Client: My target is D,D-heptose 1,7-bisphosphate phosphatase: MLPEKRRELVLPTHSSEKKLCVAFFDADNTLRETHSKKRSPHGRHDVLIYRHATDKLRAMSEAGWLLAIVSNQAGISLGYISEAEVEDAMQETLSQFAACGAIFGYYDFAEKYDENRKPGTEMAWRLERKLHQVKRKIDWQQSIMVGDAAWKKGNDLRPDGAPGDDHSDSDRLFAENIALKHPGFAFFHPRDFFGRQIS

My starting nanobody is: QVQLQESGGGLVQAGGSLRLSCAASERISSKLSPGWYRQAPGKEREFVATIKSDGDTYYADSVKGRFTISRDNAKNTVYLQMNSLKPEDTAVYYCAAMSRTRVGIEFYWGQGTQVTVSS

Co-folded model of the target and the binder:
């Protein structure tokens, strides 16, 4: 079963386990790209998932991880894309991954510049509150964030000392802000996490 | 690299029991999440059971109440006790472990051990 709308929680099927490992993912340029070459998909037909990500995500699903999307979509408030188009693209993203056995049980997005927007952490706390309502806790020490907005070009250095080449640092800072409260929460860049580059 | 070696498979009649063991080449630590998977001929590999670092256990619905996962950290070994076996439990059983590394999450697999349940 897949979520039918933003912020709907579908638990992994494997049990009464009180603590869940959660993997938070950015969407654009982390899990998916577009046929149109725009940064965000315009509708479901524009969604193209990263096939090289599917094996690891399937294994995580099979191991009982909750896979969750947390995405900044300020194009909605700026008038570049409708909420309905963003919602349709999220649904298609989940569907394409599910066809490969990778099950995302949650997605959320920030439509404007407010507390929901990464590097703000409200999307993580909302999921935590929803899990609490169903008697589950997040295993923060094992949980992770994966996102391509890590080492901002012109501002950051990568851990290996190379200049940053990302458009933003919002995914890394989102994870660092969570880690202030929950030491052990980790951030990974998708090029490292999935292990392969798309040529 | 973690190397995993399964043992304890074999032929057993329906209703019987087997205990599978999985020896790890490195210390099973709080960062490893060992588990069992199985693959029947012509089917996809499926999850069976996992045990978390805090001791919490996790089972597929098809084996709940019949299978028990446990571990012995002193022996670097994970066990799967399989009771009330059914012919549909026939499969190659694989030990797996998941670890968190500096760059991501990695999965390690054993070679597999055959379990055959006759009617």
């Amino acid at each position: 079963m897949l979520p039918e709308k933003r912020r709907e929680l579908v638990l992994p099927t494997h049990s009464s386990e009180k603590k869940l490992c959660v993997a938070f993912f950015d969407a654009d340029n982390t899990l998916r790209e577009t046929h149109s070459k725009k940064r965000s998909p315009h509708g479901r037909h524009d969604v193209l998932i990263y096939r090289h990500a599917t094996d690891k995500l399937r294994a995580m699903s099979e191991a009982g991880w909750l896979l969750a999307i947390v995405s900044n979509q300020a194009g909605i408030s700026l008038g570049y894309i409708s909420e309905a188009e963003v919602e349709d693209a999220m649904q298609e993203t989940l569907s394409q991954f599910a066809a490969c056995g990778a099950i995302f049980g949650y997605y959320d997005f920030a439509e404007k510049y407010d507390e929901n927007r990464k590097p703000g952490t409200e999307m993580a706390w909302r999921l935590e509150r929803k899990l609490h309502q169903v008697k589950r806790k997040i295993d923060w020490q094992q949980s992770i964030m994966v996102g391509d907005a890590a080492w901002k070009k012109g501002n950051d250095l990568r851990p290996d000392g190379a200049p940053g080449d990302d458009h933003s640092d919002s995914d890394r800072l989102f994870a660092e802000n969570i880690a202030l409260k929950h030491p052990g929460f980790a951030f990974f860049h998708p090029r490292d996490f999935f292990g392969r580059q798309i040529s | 690299q973690v190397q995993l070696q399964e043992s304890g498979g074999g032929l057993v009649q329906a209703g019987g029991s087997l205990r599978l063991s999985c020896a790890a080449s490195e210390r099973i630590s709080s960062k490893l999440s060992p588990g069992w998977y199985r693959q029947a001929p012509g089917k996809e590999r499926e999850f069976v059971a996992t045990i978390k670092s805090d001791g919490d256990t996790y089972y597929a619905d098809s084996v709940k109440g019949r299978f028990t996962i446990s571990r012995d950290n002193a022996k670097n070994t994970v066990y799967l006790q399989m009771n009330s076996l059914k012919p549909e439990d026939t499969a190659v059983y694989y030990c797996a472990a998941m670890s968190r590394t500096r760059v991501g999450i990695e999965f390690y697999w054993g070679q597999g051990t055959q379990v055959t349940v006759s009617s």

How does it sit?

Consultant: Its CDR3 lies against a largely helical patch. Binder M98, I105 and F107 cover target A59, M60, W65 and F193, while binder R100 reaches the target backbone. Binder E106 and E44 form salt bridges with target K56 and R58, respectively, and binder F47 and Y58 meet the loop around target H14. Numbering is sequential along each chain. All structures and outcomes here are computed, not measured.

Client: The first step is Y58->D in CDR2, where the tyrosine rests against target H14 and E17. Does binding survive intact?

Consultant: Yes, and it is predicted to improve, so this becomes the reference, the best design so far. The pose shifts, and D58 hydrogen-bonds to target S16 and lies against K18. Binder K52 gains a salt bridge to target D139, and binder Y37 and R45 gain hydrogen bonds. A small polar residue may suit this loop better.

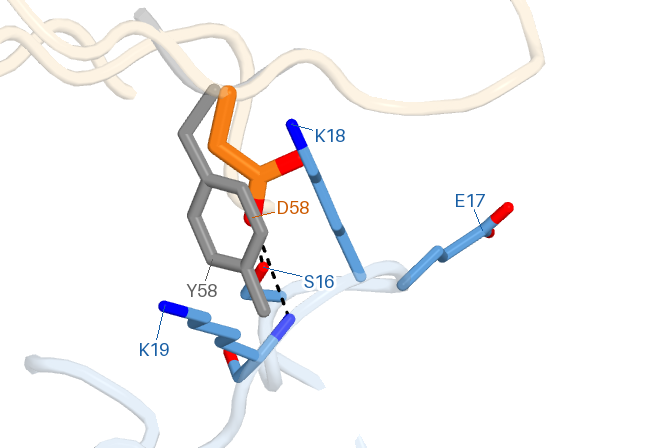
Y58->D near target S16, E17, K18 and K19, with the old binder overlaid on the new pose, the old side chain gray, the new orange and target residues blue. The close-ups each come from a single predicted structure, whose polar contacts are dashed; only those that persist from model to model count as bonds in the text.

Client: Binder R100 hydrogen-bonds to the backbone of target Q141, Q142 and G184 and leans on F188. True or false: R100->Q would outperform the reference.

Consultant: False, it is predicted to fall far short. No reliable pose emerges. Glutamine probably lacks the reach and the array of donors that let arginine engage several backbone carbonyls.

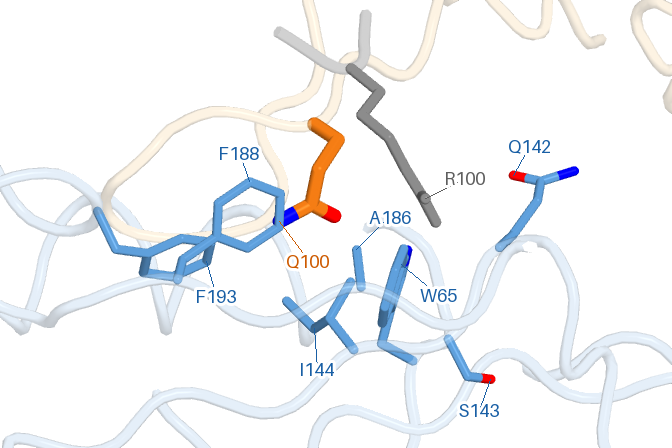
R100->Q overlaid on the earlier pose, near target W65, Q142, I144 and F188.

Client: F107->K replaces a CDR3 ring that sits against target A59, M60, A63 and W65. Gain, loss or neutral?

Consultant: A large predicted loss, with no dependable placement of the binder. Burying a charge in that nonpolar patch is likely costly.

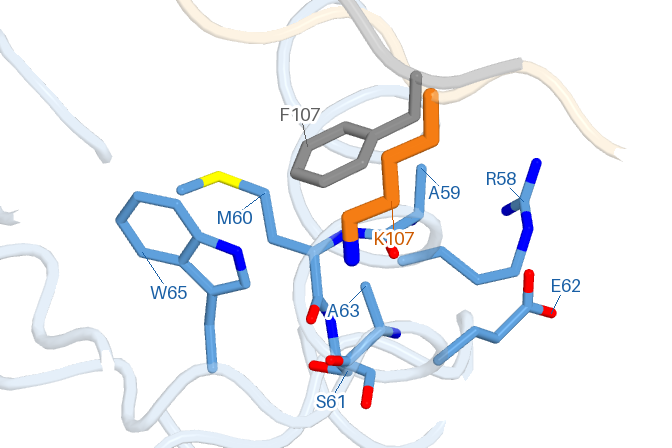
F107->K overlaid on the earlier pose, near target A59, M60, A63 and W65.

Client: Binder K52 pairs with target D139 but sits near the like charge of K19, and binder V103 touches target D192. Is K52->R/V103->L a stronger binder or a weaker one?

Consultant: A stronger one, as modelled, and both mutations enter the reference. R52 keeps the salt bridge and lies along target K19, while L103 still meets target D192. Arginine's more diffuse charge may fit better here, but neither mutation is isolated.

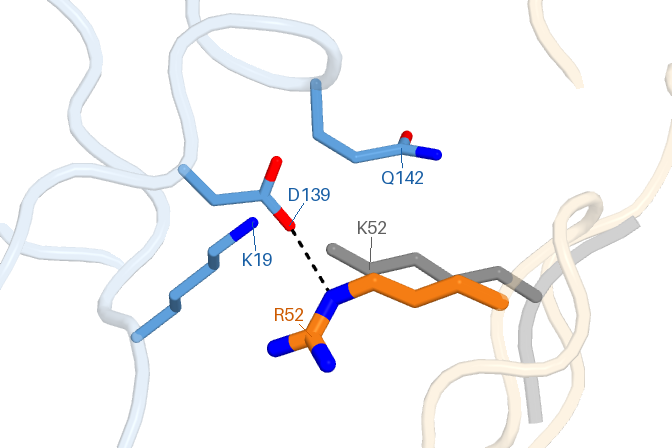
K52->R beside target K19, D139 and Q142.

Client: D58->Y restores tyrosine where aspartate bonds to target S16 and the K19 backbone and touches K18. Does binding hold up?

Consultant: No, it is predicted to weaken. Tyrosine only grazes target K19, and the missing hydrogen bonds are a plausible cause.

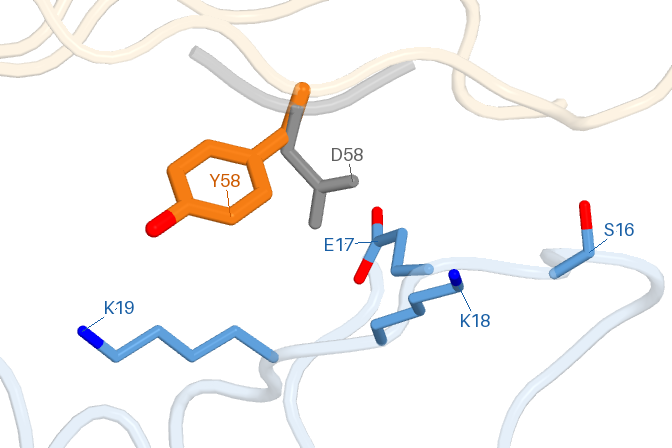
D58->Y beside target S16, E17, K18 and K19.

Client: Binder S33, in CDR1, hydrogen-bonds to target Q142, binder T57 brushes target K18, and binder R100 holds target Q141, G184 and F188. True or false: S33->R/T57->Y/R100->E would beat the reference.

Consultant: False, it is expected to do far worse, and its pose is uncertain. An acid facing backbone carbonyls could explain this, though the other mutations may contribute.

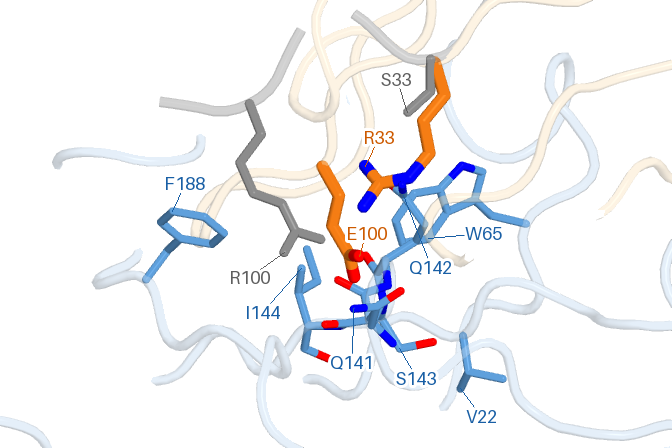
R100->E and S33->R overlaid on the earlier pose, near target Q141, Q142 and F188.

Client: R100->Q/F107->Y changes that same arginine and the ring against target A59, M60, A63 and W65. How would you label it: gain, loss or neutral?

Consultant: A large computed loss, without a trustworthy pose. R100->Q does that alone, so this says little about tyrosine at 107.

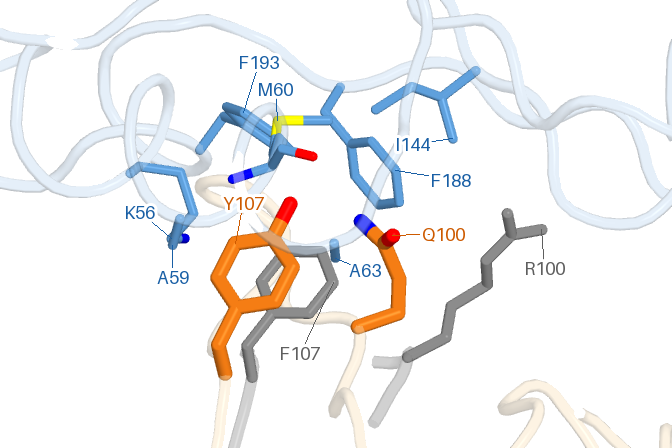
R100->Q/F107->Y overlaid on the earlier pose, near target A59, M60, A63 and F188.

Client: S33->D replaces the serine bonded to target Q142. Stronger than the reference, or weaker?

Consultant: Much weaker, by prediction. D33 finds no lasting partner, the pose shifts, and binder Y37 and D58 lose their bonds to the backbone of target A63 and K19. A charge may be hard to accommodate in serine's place.

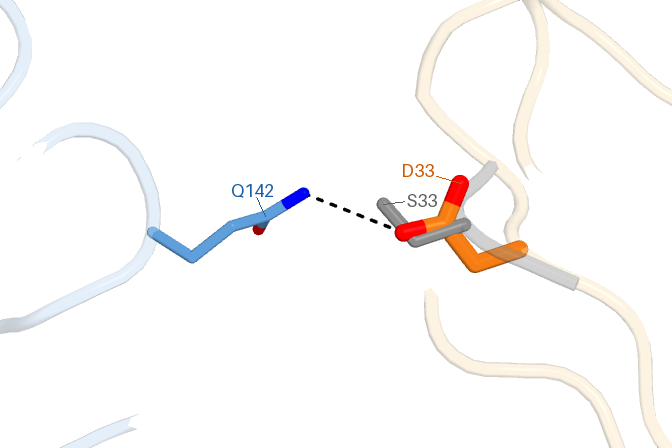
S33->D with target Q142.

Client: Binder R52 meets target K19 and D139, binder R100 meets target Q141, G184 and F188, and binder L103 meets target D192. Does binding survive R52->S/R100->S/L103->D?

Consultant: No, predicted binding weakens sharply, and no pose is convincing. The serines are probably too short to replace the arginines, and D103 may repel target D192, but these effects cannot be separated.

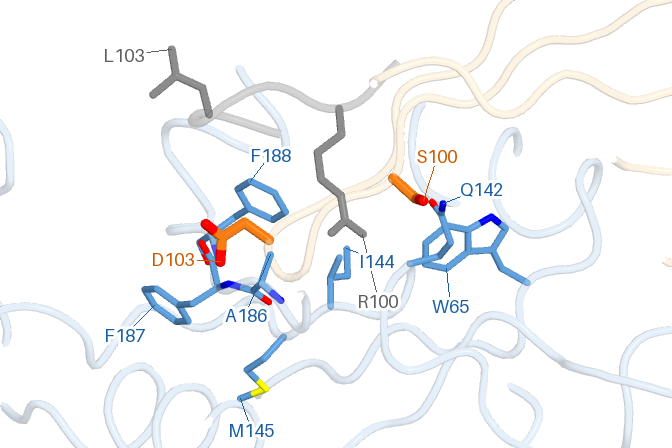
R100->S and L103->D overlaid on the earlier pose, near target Q142, I144, A186 and F188.

Client: Binder P34, in CDR1, has no stable target contact. True or false: P34->V would outperform the reference.

Consultant: False, it is predicted to underperform. Valine makes no stable contact either, while binder D58 loses its bond to target K19 and binder D61 no longer rests on target E17. Any effect seems indirect, perhaps through loop shape.

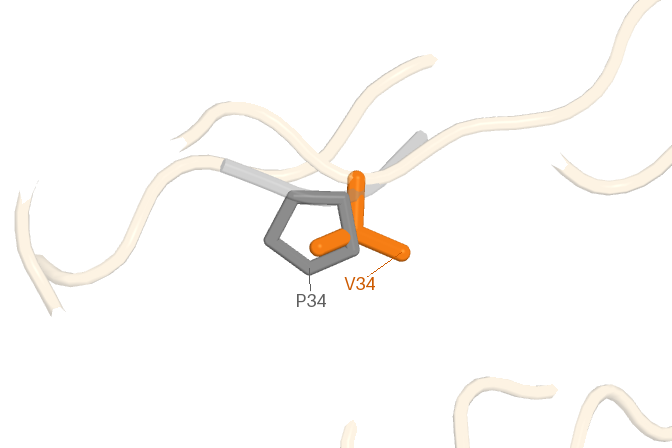
P34->V, with no target residue close enough to draw.

Client: K31->F/D58->Y changes a CDR1 lysine with no lasting contact and the aspartate at target S16, K18 and K19. Gain, loss or neutral?

Consultant: A predicted loss. The binder shifts, placing Y58 against target H14, S15, A63 and G64. New contacts, including a salt bridge from binder R52 to target E17, apparently fail to repay the lost hydrogen bonds.

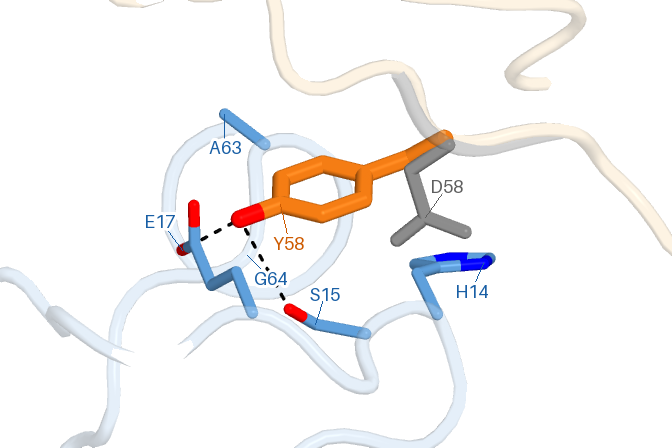
D58->Y near target H14, S15, A63 and G64, with the old binder overlaid on the new pose.

Client: R52->D reverses the charge that lies along target K19 and pairs with D139. Which describes it better, stronger or weaker?

Consultant: Weaker, in the model. D52 faces the like charge of target D139, so repulsion probably replaces the attraction that both lysine and arginine offer.

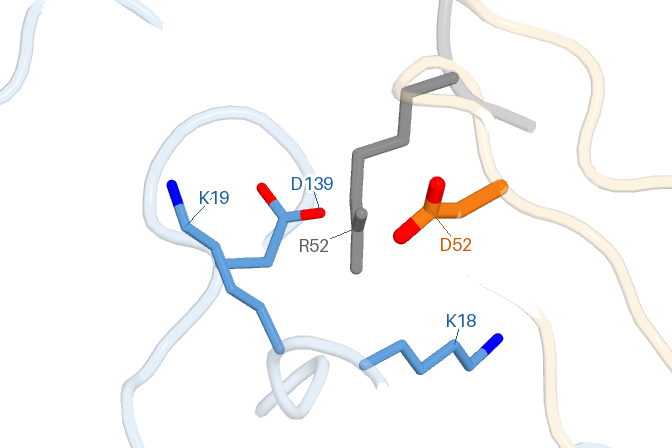
R52->D beside target K18, K19 and D139.

Client: Y59->F removes a hydroxyl from a CDR2 residue that only skims target E17. Does binding stay intact?

Consultant: Yes, predicted binding is about the same, and the reference stays. F59 skims that residue too, so the hydroxyl seems dispensable.

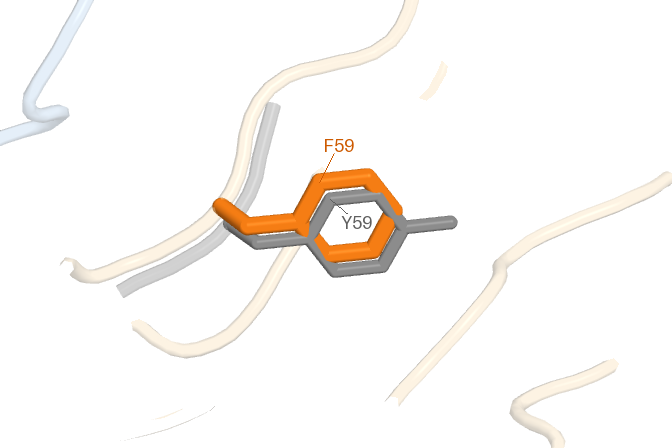
Y59->F, with no target residue close enough to draw.

Client: In K31->F/P34->V/D58->N, only the aspartate has steady contacts beforehand, with target S16, K18 and K19. True or false: this variant would beat the reference.

Consultant: True, it is predicted to bind better and becomes the reference. The pose shifts: N58 rests on target H14, binder D56 bonds to target S16, and binder L32 meets target Q142. F31 and V34 have no steady contact, and P34->V alone is unfavorable, so the benefit may depend on the combination.

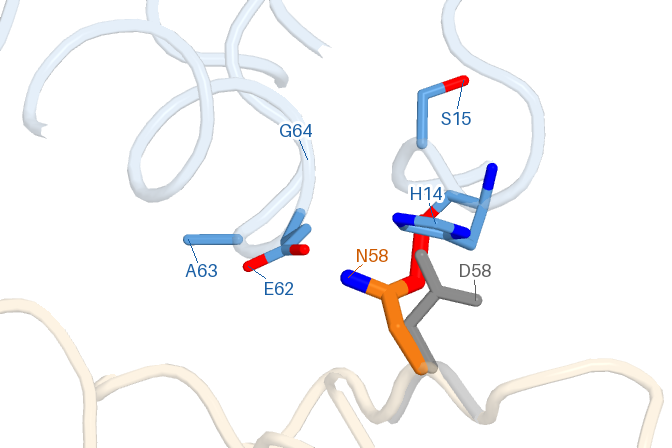
D58->N near target H14, S15, E62 and A63, with the old binder overlaid on the new pose.

Client: Binder S33 now just brushes target A63. Binder I105 nestles against target W65 and F193, and its backbone bonds to K56. Is S33->N/I105->N a gain, a loss or neutral?

Consultant: A large predicted loss, with no reliable pose. A polar amide probably suits that aromatic patch poorly, although the mutation at 33 may share the blame.

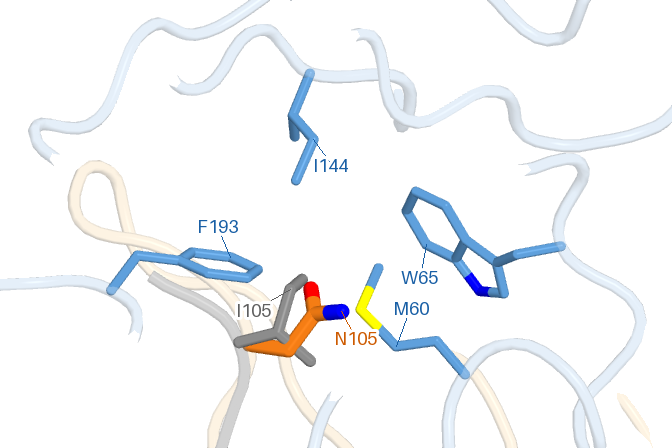
I105->N overlaid on the earlier pose, near target M60, W65, I144 and F193.

Client: N58->D puts the acid back where asparagine rests on target H14. Stronger or weaker?

Consultant: Neither; it is expected to bind about equally, and the reference keeps N58. Aspartate touches target H14 too, suggesting that charge here matters little in this pose.

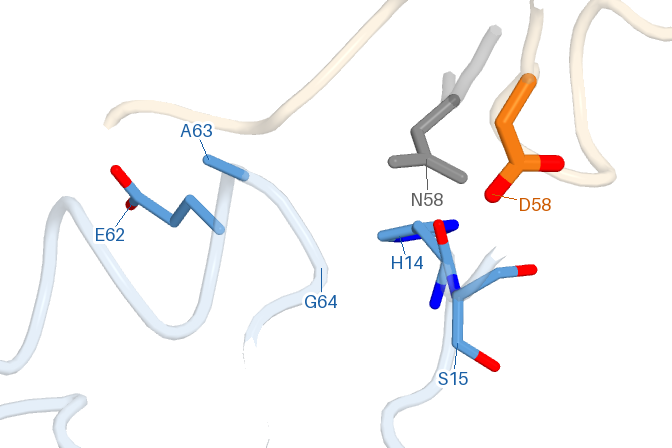
N58->D near target H14, S15, E62 and A63.

Client: T50->W enlarges a CDR2 residue that hardly reaches target E62 and A63. Does binding survive that?

Consultant: Yes, and the prediction improves, so W50 joins the reference. It hydrogen-bonds to the backbone of target H14 and presses against S16 and A63, while binder N58 gains a bond to the target S15 backbone. The indole likely fills space that threonine leaves open while supplying a donor.

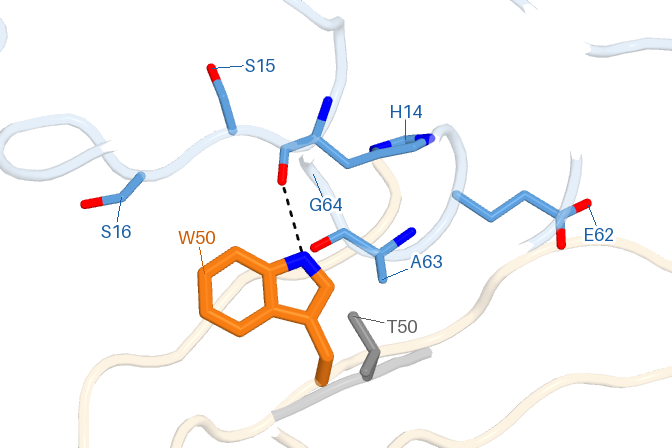
T50->W among target H14, S15, S16, E62 and A63.

Client: F31->L/W50->T/L103->R changes that tryptophan at target H14, S16 and A63, the leucine at target D192, and a phenylalanine with no steady contact. True or false: it would outperform the reference.

Consultant: False, its predicted binding is far worse. R103 bonds to the backbone of target D192 and F193, but T50 only grazes target A63, binder N58 trades its bond to target S15 for one to H14, and L31 has no steady partner. Losing tryptophan probably contributes, though the other mutations may too.

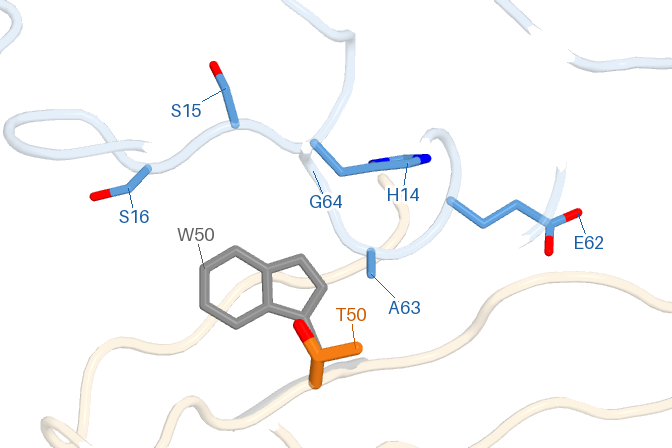
W50->T among target H14, S15, S16, E62 and A63.

Client: Which design ranks highest overall?

Consultant: The one carrying K31->F/P34->V/T50->W/K52->R/Y58->N/V103->L, predicted to bind far better than the start, with a confidently modelled interface: QVQLQESGGGLVQAGGSLRLSCAASERISSFLSVGWYRQAPGKEREFVAWIRSDGDTNYADSVKGRFTISRDNAKNTVYLQMNSLKPEDTAVYYCAAMSRTRLGIEFYWGQGTQVTVSS

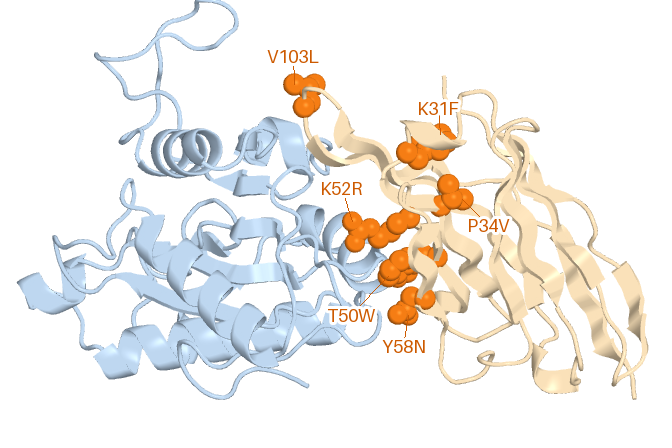
The final complex, with the target pale blue, the binder pale orange and side chains that differ from the start as orange spheres.

Client: What does this target want from a binder?

Consultant: In CDR3, the predictions favor arginine at 100 for the backbone of target Q141, Q142 and G184, and nonpolar side chains such as F107 and probably I105 for the patch around target M60, W65 and F193. Binder M98 and the salt bridges from binder E44 and E106 remain in the final interface, though no step tests them.

In CDR2, they favor a positive residue at 52 facing target D139, tryptophan at 50 against the target H14 loop, and asparagine or aspartate over tyrosine at 58.

They disfavor replacing binder R100, putting lysine at 107, or placing an acid at 33 or 52. Binder positions without steady contacts, such as 34, can still matter and are best judged together with the accompanying mutations.